# Side-chain replacements in a minibinder for lumazine synthase

The site on 6,7-dimethyl-8-ribityllumazine synthase from the Patescibacteria group poses a mixed chemical problem. A helix and a neighbouring strand present nonpolar side chains among acidic and basic ones, so a binder must cover a greasy surface without stranding the charges around it. Structures and effects on binding described here all come from a prediction model, and none is measured in a laboratory.

Target sequence: MQINKKLPKFDARLMKVGLVVARFNSEITEKLLASALRALKEYKVLDKNIAIVSVAGSMELPYALQKMVKIRHFNALIALGCIIRGDTPHFDYVAKTAQEGALRVSLDHDIPIGFGVLTVNTPAQARKRLHVGGEATVAALDLARLKI

Starting minibinder, 93 residues: MVELDEEEKIAAAKVNSVEELKEAIEEAKKLAKKYGELLLVVMIPLSPEEAKEFGLDGEPVSVIIHFDGGKATIYFVGRPPPELKALLEELLK

This is the structural model for those sequences.
């Protein structure tokens, strides 16, 4: 999904955002983080309200997300990772653990979690999807302002 | 020296020394002027000797520098040593 530059962006200056980034495939995941940080700045999230934590791999994302929400208040969390088929003999299990674990944390703790974890067959495919970091971020920010 | 994704305006550099860091930052400043904005991802590959050169004590630290509107914002992943933080602030004046 490409963000239309003509649409007004909402102001998220009061939001506190936590990001958890996997170090495995760091060449990709650090660029996903850069994309996410750009989106946070575009939506006026203050630098002092951004917390960044790294974990070894995508399997560790759910525990870190849960620990963040239990330690301090956040309006949204972002999970960033990259899982490439062939880098692990358990590709399907890693992907399911990361996705289902993040969803569980989100629902158990009533907090939006932007899921910016790539699941691809090649590193080249991952390099074409760096914008997913920013898209996951915007989705989480948008959910964080949901009022019912 | 830096690997540029022109569409995303993200550049990446692996740096093994303070001199390479300075060079990457100078190139990133030129690219930021050209494109109006740039994110520079600095990856520091760490042997124990390289970690000590950057003042790192056994923990990997990654640095993302956002150049926008003539300003630079520094983001750290991990706990930056004070020496690395001070160096980057000096280089980005």
């Amino acid at each position: 999904m490409q963000i239309n530059k003509k649409l007004p962006k909402f102001d998220a200056r009061l939001m506190k955002v936590g990001l958890v980034v996997a170090r495995f495939n760091s060449e990709i995941t650090e660029k996903l983080l850069a994309s996410a940080l750009r989106a946070l700045k575009e939506y006026k999230v203050l630098d002092k309200n951004i917390a960044i934590v790294s974990v070894a791999g995508s399997m560790e994302l759910p525990y870190a997300l849960q620990k963040m929400v239990k330690i301090r208040h956040f309006n949204a969390l972002i999970a960033l990772g990259c899982i490439i088929r062939g880098d692990t003999p358990h590709f399907d299990y890693v992907a399911k653990t990361a996705q289902e674990g993040a969803l569980r944390v989100s629902l158990d703790h009533d907090i939006p979690i932007g899921f910016g974890v790539l699941t691809v067959n090649t590193p080249a495919q991952a390099r074409k999807r760096l914008h997913v970091g920013g898209e996951a971020t915007v989705a989480a920010l948008d959910l964080a302002r949901l009022k019912i | 020296m830096v690997e540029l994704d022109e569409e995303e305006k993200i550049a990446a550099a692996k740096v093994n020394s303070v001199e390479e860091l300075k060079e990457a930052i100078e190139e990133a400043k030129k690219l930021a002027k050209k494109y109006g904005e740039l994110l520079l991802v600095v990856m520091i590959p760490l042997s124990p000797e390289e970690a000590k050169e950057f003042g790192l004590d056994g923990e990997p630290v990654s640095v993302i520098i956002h150049f926008d509107g003539g300003k630079a914002t520094i983001y750290f992943v991990g706990r930056p040593p004070p020496e690395l933080k001070a160096l980057l602030e000096e280089l980005l004046k």

The binder initially lays its sheet across the site. Its I10, L39, V41 and I64 cover the target helix from E30 to R38, while its Y75 and V77 reach target I52. Binder E3 and E37 form salt bridges with target K31 and R38, respectively. Each step alters the binder and is compared with the running best, initially the starting design.

Step 1. Replacing H with W at position 66 and T with W at position 73 lowers predicted affinity. Both indoles lie against target K41, but the hydrogen bond from T73 to that lysine disappears, as does the contact between binder V77 and target I52. The added bulk may disturb the fit. Neither replacement is kept.

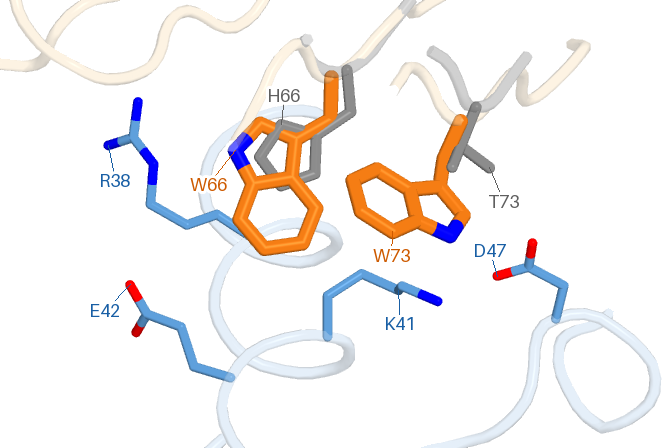
H to W at position 66 and T to W at position 73 near target R38, K41, E42 and D47, with old side chains gray, new ones orange and target residues blue. Throughout, dashed lines are the polar contacts of just the one model drawn; the text follows the consensus of the predictions, so the two can differ.

Step 2. Four replacements, L to I at position 4, K to G at position 9, L to I at position 39 and V to I at position 77, are predicted to diminish binding. Positions 9 and 39 keep their partners, and position 4 still has none. Binder I77 shifts from target I52 to E30 and L33. Leaving the target strand may be costly, though the cause is not isolated.

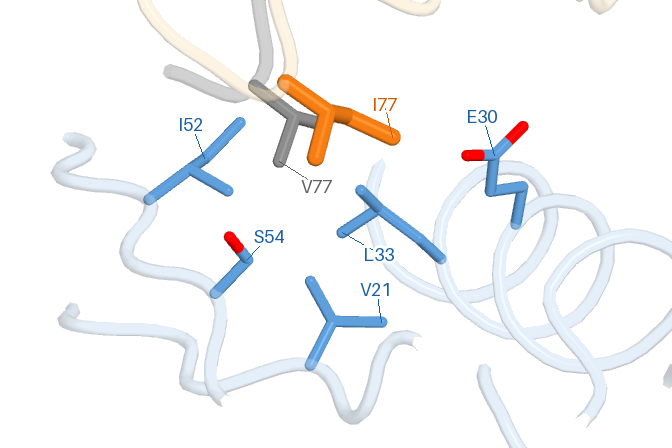
V to I at position 77, with target V21, E30, L33, I52 and S54.

Step 3. With G to D at position 78 and P to E at position 80, predicted affinity is higher. Neither original residue has a stable target contact. D78 now forms a backbone-to-backbone hydrogen bond with target I52, rests against V53 and S54, and hydrogen-bonds to both the backbone and side chain of S54. E80 makes no lasting contact. Anchoring the loop to the target strand plausibly explains the gain, although removing the proline may help it settle there. This design becomes the running best.

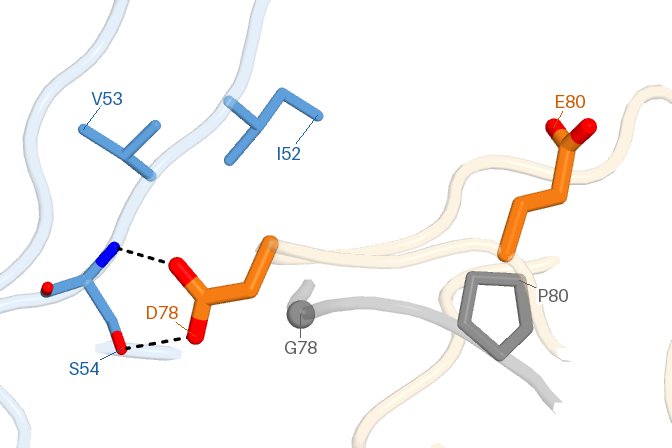
G to D at position 78 and P to E at position 80, with target I52, V53 and S54.

Step 4. Predicted affinity is far lower after E to K at position 8, E to Y at position 37, Y to H at position 75 and F to M at position 76. The model finds no reliable placement for this variant. The replacements remove two acids near target R38, including its salt-bridge partner, and the tyrosine that spans target L37 and D47. Any of these losses could matter.

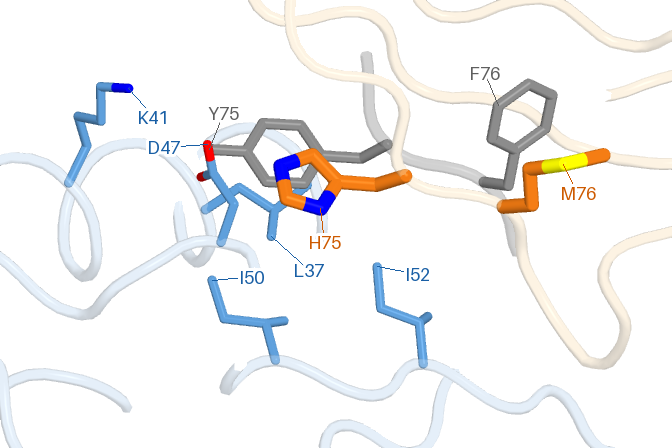
Y to H at position 75 and F to M at position 76, with target L37, K41, D47, I50 and I52.

Step 5. Combining E to I at position 3, A to G at position 12, L to K at position 39 and Y to D at position 75 is predicted to diminish binding sharply. The complex becomes uncertain. In the earlier arrangement, binder K39 would sit beside target R38 and binder D75 near target D47, so like charges replacing uncharged contacts offer a possible explanation.

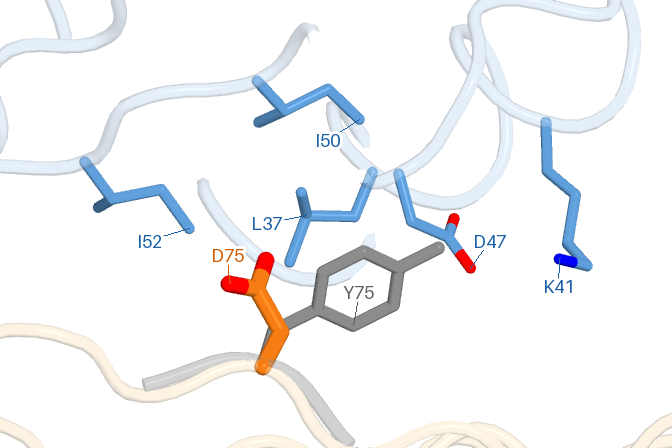
Y to D at position 75, overlaid on the earlier pose, with target L37, K41, D47, I50 and I52.

Step 6. E to Q at position 3 and E to D at position 37 leave predicted affinity essentially unchanged. Binder Q3 gives up the salt bridge with target K31, but also removes a negative charge near target E27, and the effects may cancel. The shorter D37 still pairs with target R38, suggesting that either acid can serve. The running best stands.

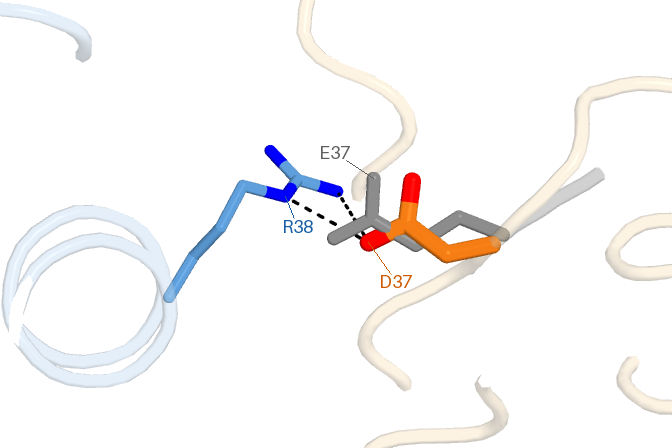
E to D at position 37, with target R38.

Step 7. The set E to D at position 3, E to M at position 37, M to F at position 43 and D to L at position 78 gives much lower predicted affinity. Binder L78 meets target R23 in place of the hydrogen-bonded contacts with I52 and S54. M37 touches target R38 but cannot pair with its charge, although binder E8 now does. F43 extends to target E27, and D3 still bridges to target K31. The added nonpolar contact seems a poor exchange for the lost polar anchors.

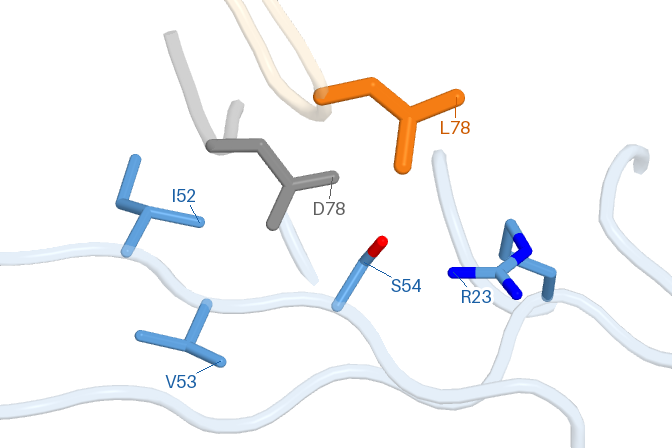
D to L at position 78, with target R23, I52, V53 and S54.

Step 8. A large fall in predicted affinity follows I to T at position 10, E to R at position 37, S to D at position 62 and Y to F at position 75. No dependable pose emerges. Binder R37 would face target R38, and binder D62 would face target E30, turning favourable polar pairs into likely repulsions. F75 also lacks the hydroxyl suited to bonding with target D47.

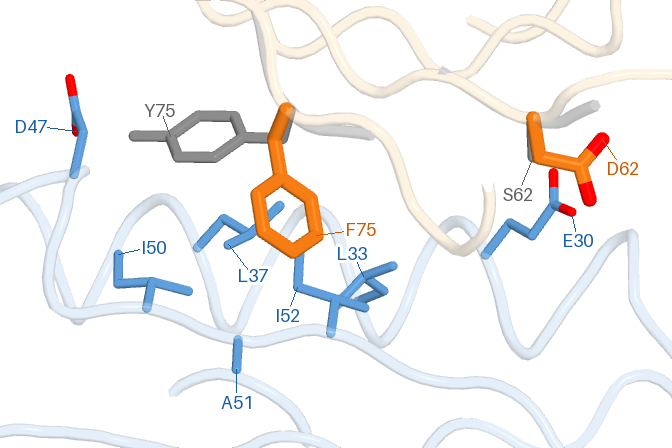
Y to F at position 75 and S to D at position 62, overlaid on the earlier pose, with target E30, L33, L37, D47, I50, A51 and I52.

Step 9. I to W at position 10 and D to F at position 78 are predicted to diminish binding greatly. The binder's position is left unresolved. Tryptophan may be too large for the space beside target K31 and A34, and a phenyl ring cannot reproduce the carboxylate's hydrogen bonding near target S54.

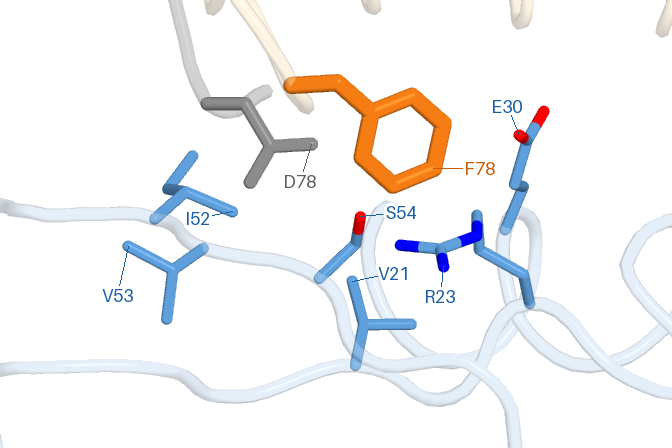
D to F at position 78, overlaid on the earlier pose, with target V21, R23, E30, I52, V53 and S54.

Step 10. After E to Q at position 3 and D to S at position 5, predicted affinity is much lower. Binder Q3 has no persistent partner, and S5 grazes target L130 but no longer reaches R127. Since Q3 is tolerated in step 6, suspicion falls on position 5 or on removing both acids together. These marginal contacts do not explain so large a drop.

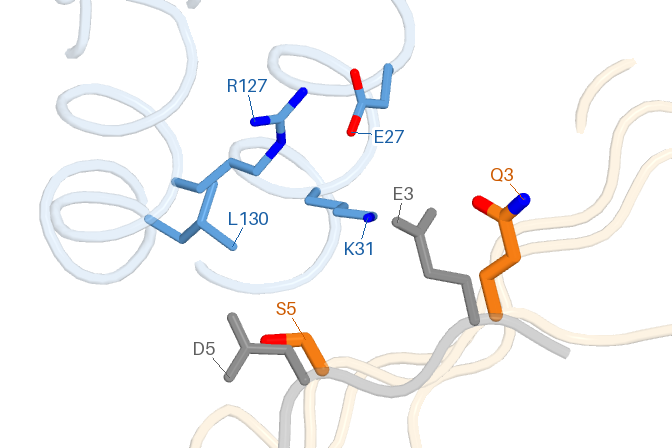
D to S at position 5 and E to Q at position 3, with target E27, K31, R127 and L130.

Step 11. Together, N to K at position 16, F to Y at position 54, P to Y at position 81 and E to K at position 83 are predicted to boost binding. None of these binder positions contacts the target steadily, before or after. Elsewhere, binder Y75 gains contact with target I52, and V77 with target S54. The effect may be indirect, through the seating of the nearby loop, and cannot be assigned to one replacement. All four enter the running best.

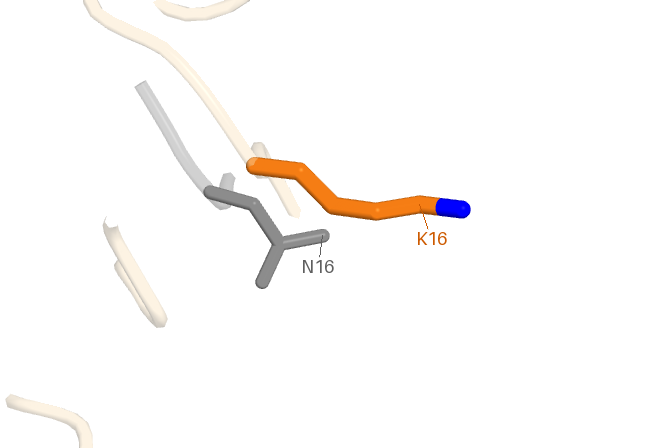
N to K at position 16, with no target residue close enough to be drawn.

Step 12. Predicted affinity drops steeply with E to P at position 37 and V to I at position 77. Both positions lose their target contacts, including the salt bridge to R38. Binder I64, H66 and Y75 also lose their respective links to target L37, K41 and D47, while E8 gains hydrogen bonds to target H131. This pattern suggests that the whole binder shifts, perhaps because proline removes a charge and constrains its loop.

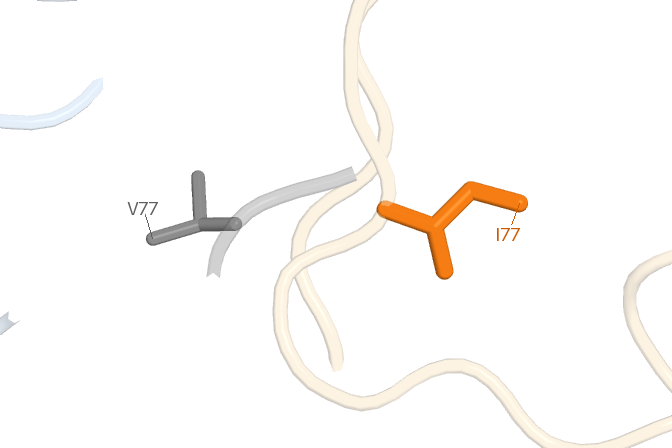
V to I at position 77, with the old binder overlaid on the new pose and no target residue within drawing range.

Step 13. E to K at position 3, I to R at position 10, E to L at position 37 and F to H at position 76 make predicted affinity far lower. The model cannot place the binder with confidence. Two new positive charges would approach the region around target K31, while target R38 loses its acidic partner, so a charge mismatch is plausible.

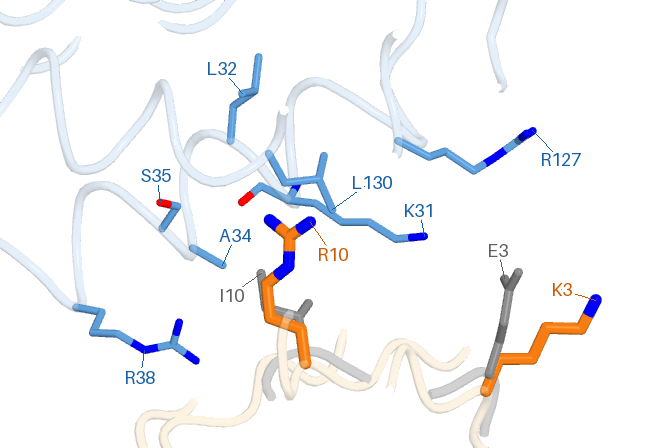
I to R at position 10 and E to K at position 3, overlaid on the earlier pose, with target K31, L32, A34, S35, R38, R127 and L130.

Step 14. With L to F at position 39 and V to I at position 77, predicted affinity holds about level. Binder F39 keeps target A34 and R38 and adds L37, while binder I64 loses A34. I77 touches target L33, I52 and S54. Both positions appear to accept larger nonpolar groups in this pairing, which suggests that I77 alone does not account for the losses in steps 2 and 12. The running best is retained.

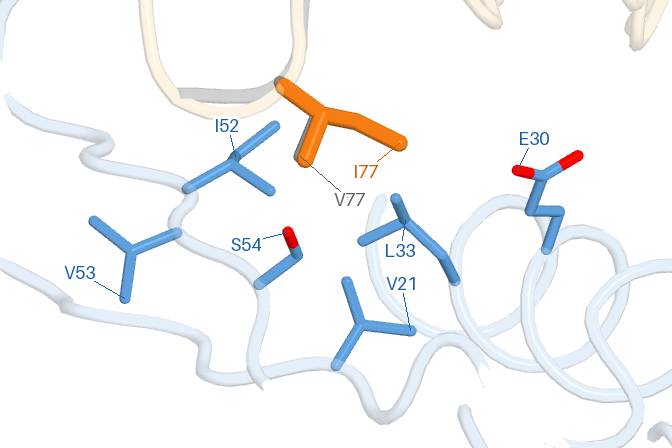
V to I at position 77, with target V21, E30, L33, I52, V53 and S54.

Step 15. The combination of K to H at position 9, I to K at position 64, V to Q at position 77 and D to T at position 78 is predicted to diminish binding severely. No trustworthy complex results. Binder K64 would bury a charge against target L33, A34 and L37, probably at considerable cost, while Q77 and T78 alter both the nonpolar and polar contacts with the target strand.

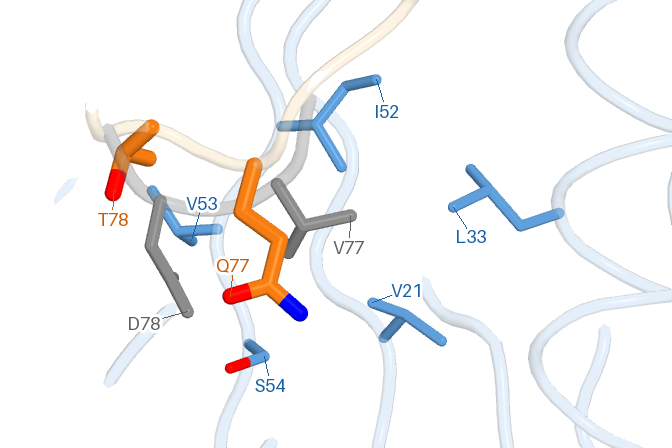
V to Q at position 77 and D to T at position 78, overlaid on the earlier pose, with target V21, L33, I52, V53 and S54.

Step 16. For E to M at position 3, E to G at position 8, I to L at position 10 and H to Y at position 66, predicted affinity is much lower. Binder L10 still meets target K31, and Y66 keeps target K41 but not R38. M3 has no steady partner. G8 loses both the backbone hydrogen bond to target R38 and the contact with H131, possibly because glycine loosens the loop.

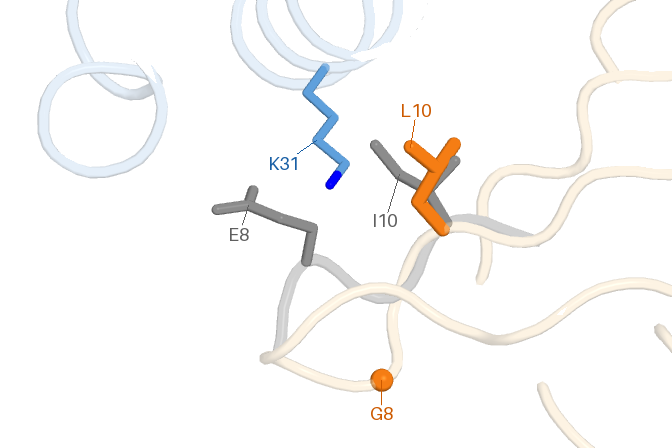
I to L at position 10 and E to G at position 8, with the old binder overlaid on the new pose and target K31 drawn.

Step 17. Pairing E to M at position 3 with Y to A at position 75 greatly lowers predicted affinity. The binding arrangement becomes unreliable. Alanine can neither cover target L37 and I52 nor reach D47 with a hydrogen bond. That loss is a likely cause, but M3 also accompanies the drop in step 16 and may contribute.

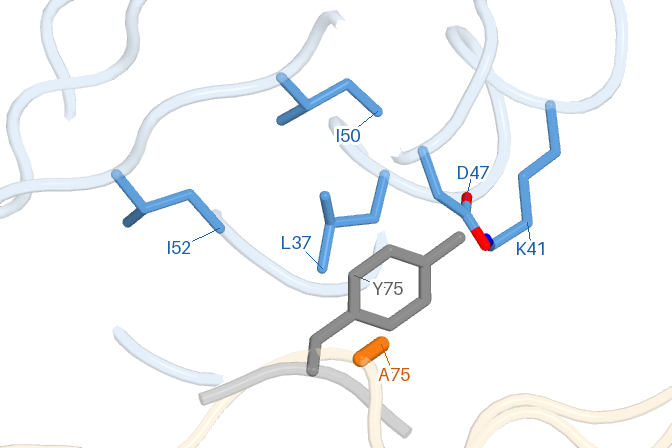
Y to A at position 75, with target L37, K41, D47, I50 and I52.

Step 18. E to D at position 8 and S to G at position 62 are predicted to diminish binding. Binder D8 keeps its backbone hydrogen bond to target R38 but touches L130 instead of H131. G62 has no hydroxyl to offer target E30, and that hydrogen bond vanishes. Either change could be responsible, and neither is kept.

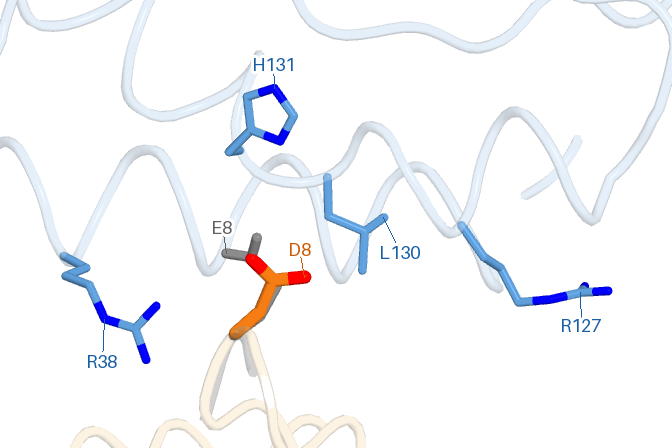
E to D at position 8, with target R38, R127, L130 and H131.

The best design overall is that of step 11, which also carries both replacements from step 3 and has a confidently modelled interface and higher predicted affinity than the start.

Final sequence: MVELDEEEKIAAAKVKSVEELKEAIEEAKKLAKKYGELLLVVMIPLSPEEAKEYGLDGEPVSVIIHFDGGKATIYFVDREYPKLKALLEELLK

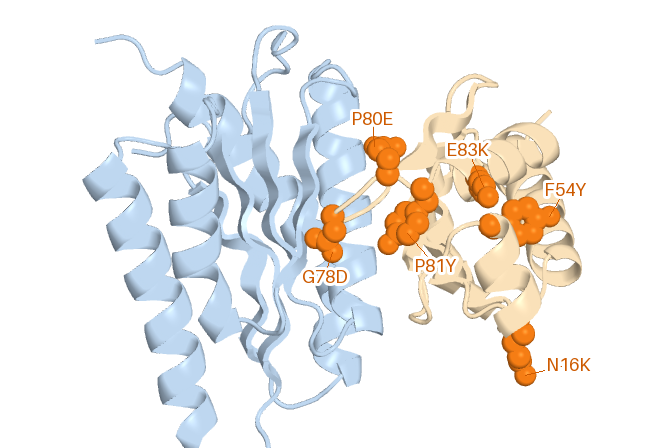
The final complex, with the target pale blue, the binder pale orange and side chains that differ from the start shown as orange spheres.

The predictions favor a nonpolar centre held in place by matched polar groups, though grouped replacements leave individual contributions uncertain. Binder I10, L39 and I64 cover the target helix, and V77 meets the target strand, with some room for larger nonpolar groups at positions 39 and 77. Tyrosine suits position 75, combining a ring for target L37 and I52 with a hydroxyl for D47.

Around this centre, the predictions favor aspartate at binder position 78 to anchor against target I52 to S54, an acid at position 37 for target R38, and serine at position 62 for target E30. They also support keeping binder E8, whose backbone, with that of K9, hydrogen-bonds to target R38, and leaving the acidic N-terminal segment largely intact. The features to avoid are charges in the nonpolar centre, like charges facing target R38, E30 or D47, large nonpolar groups at position 78, and paired tryptophans beside target K41.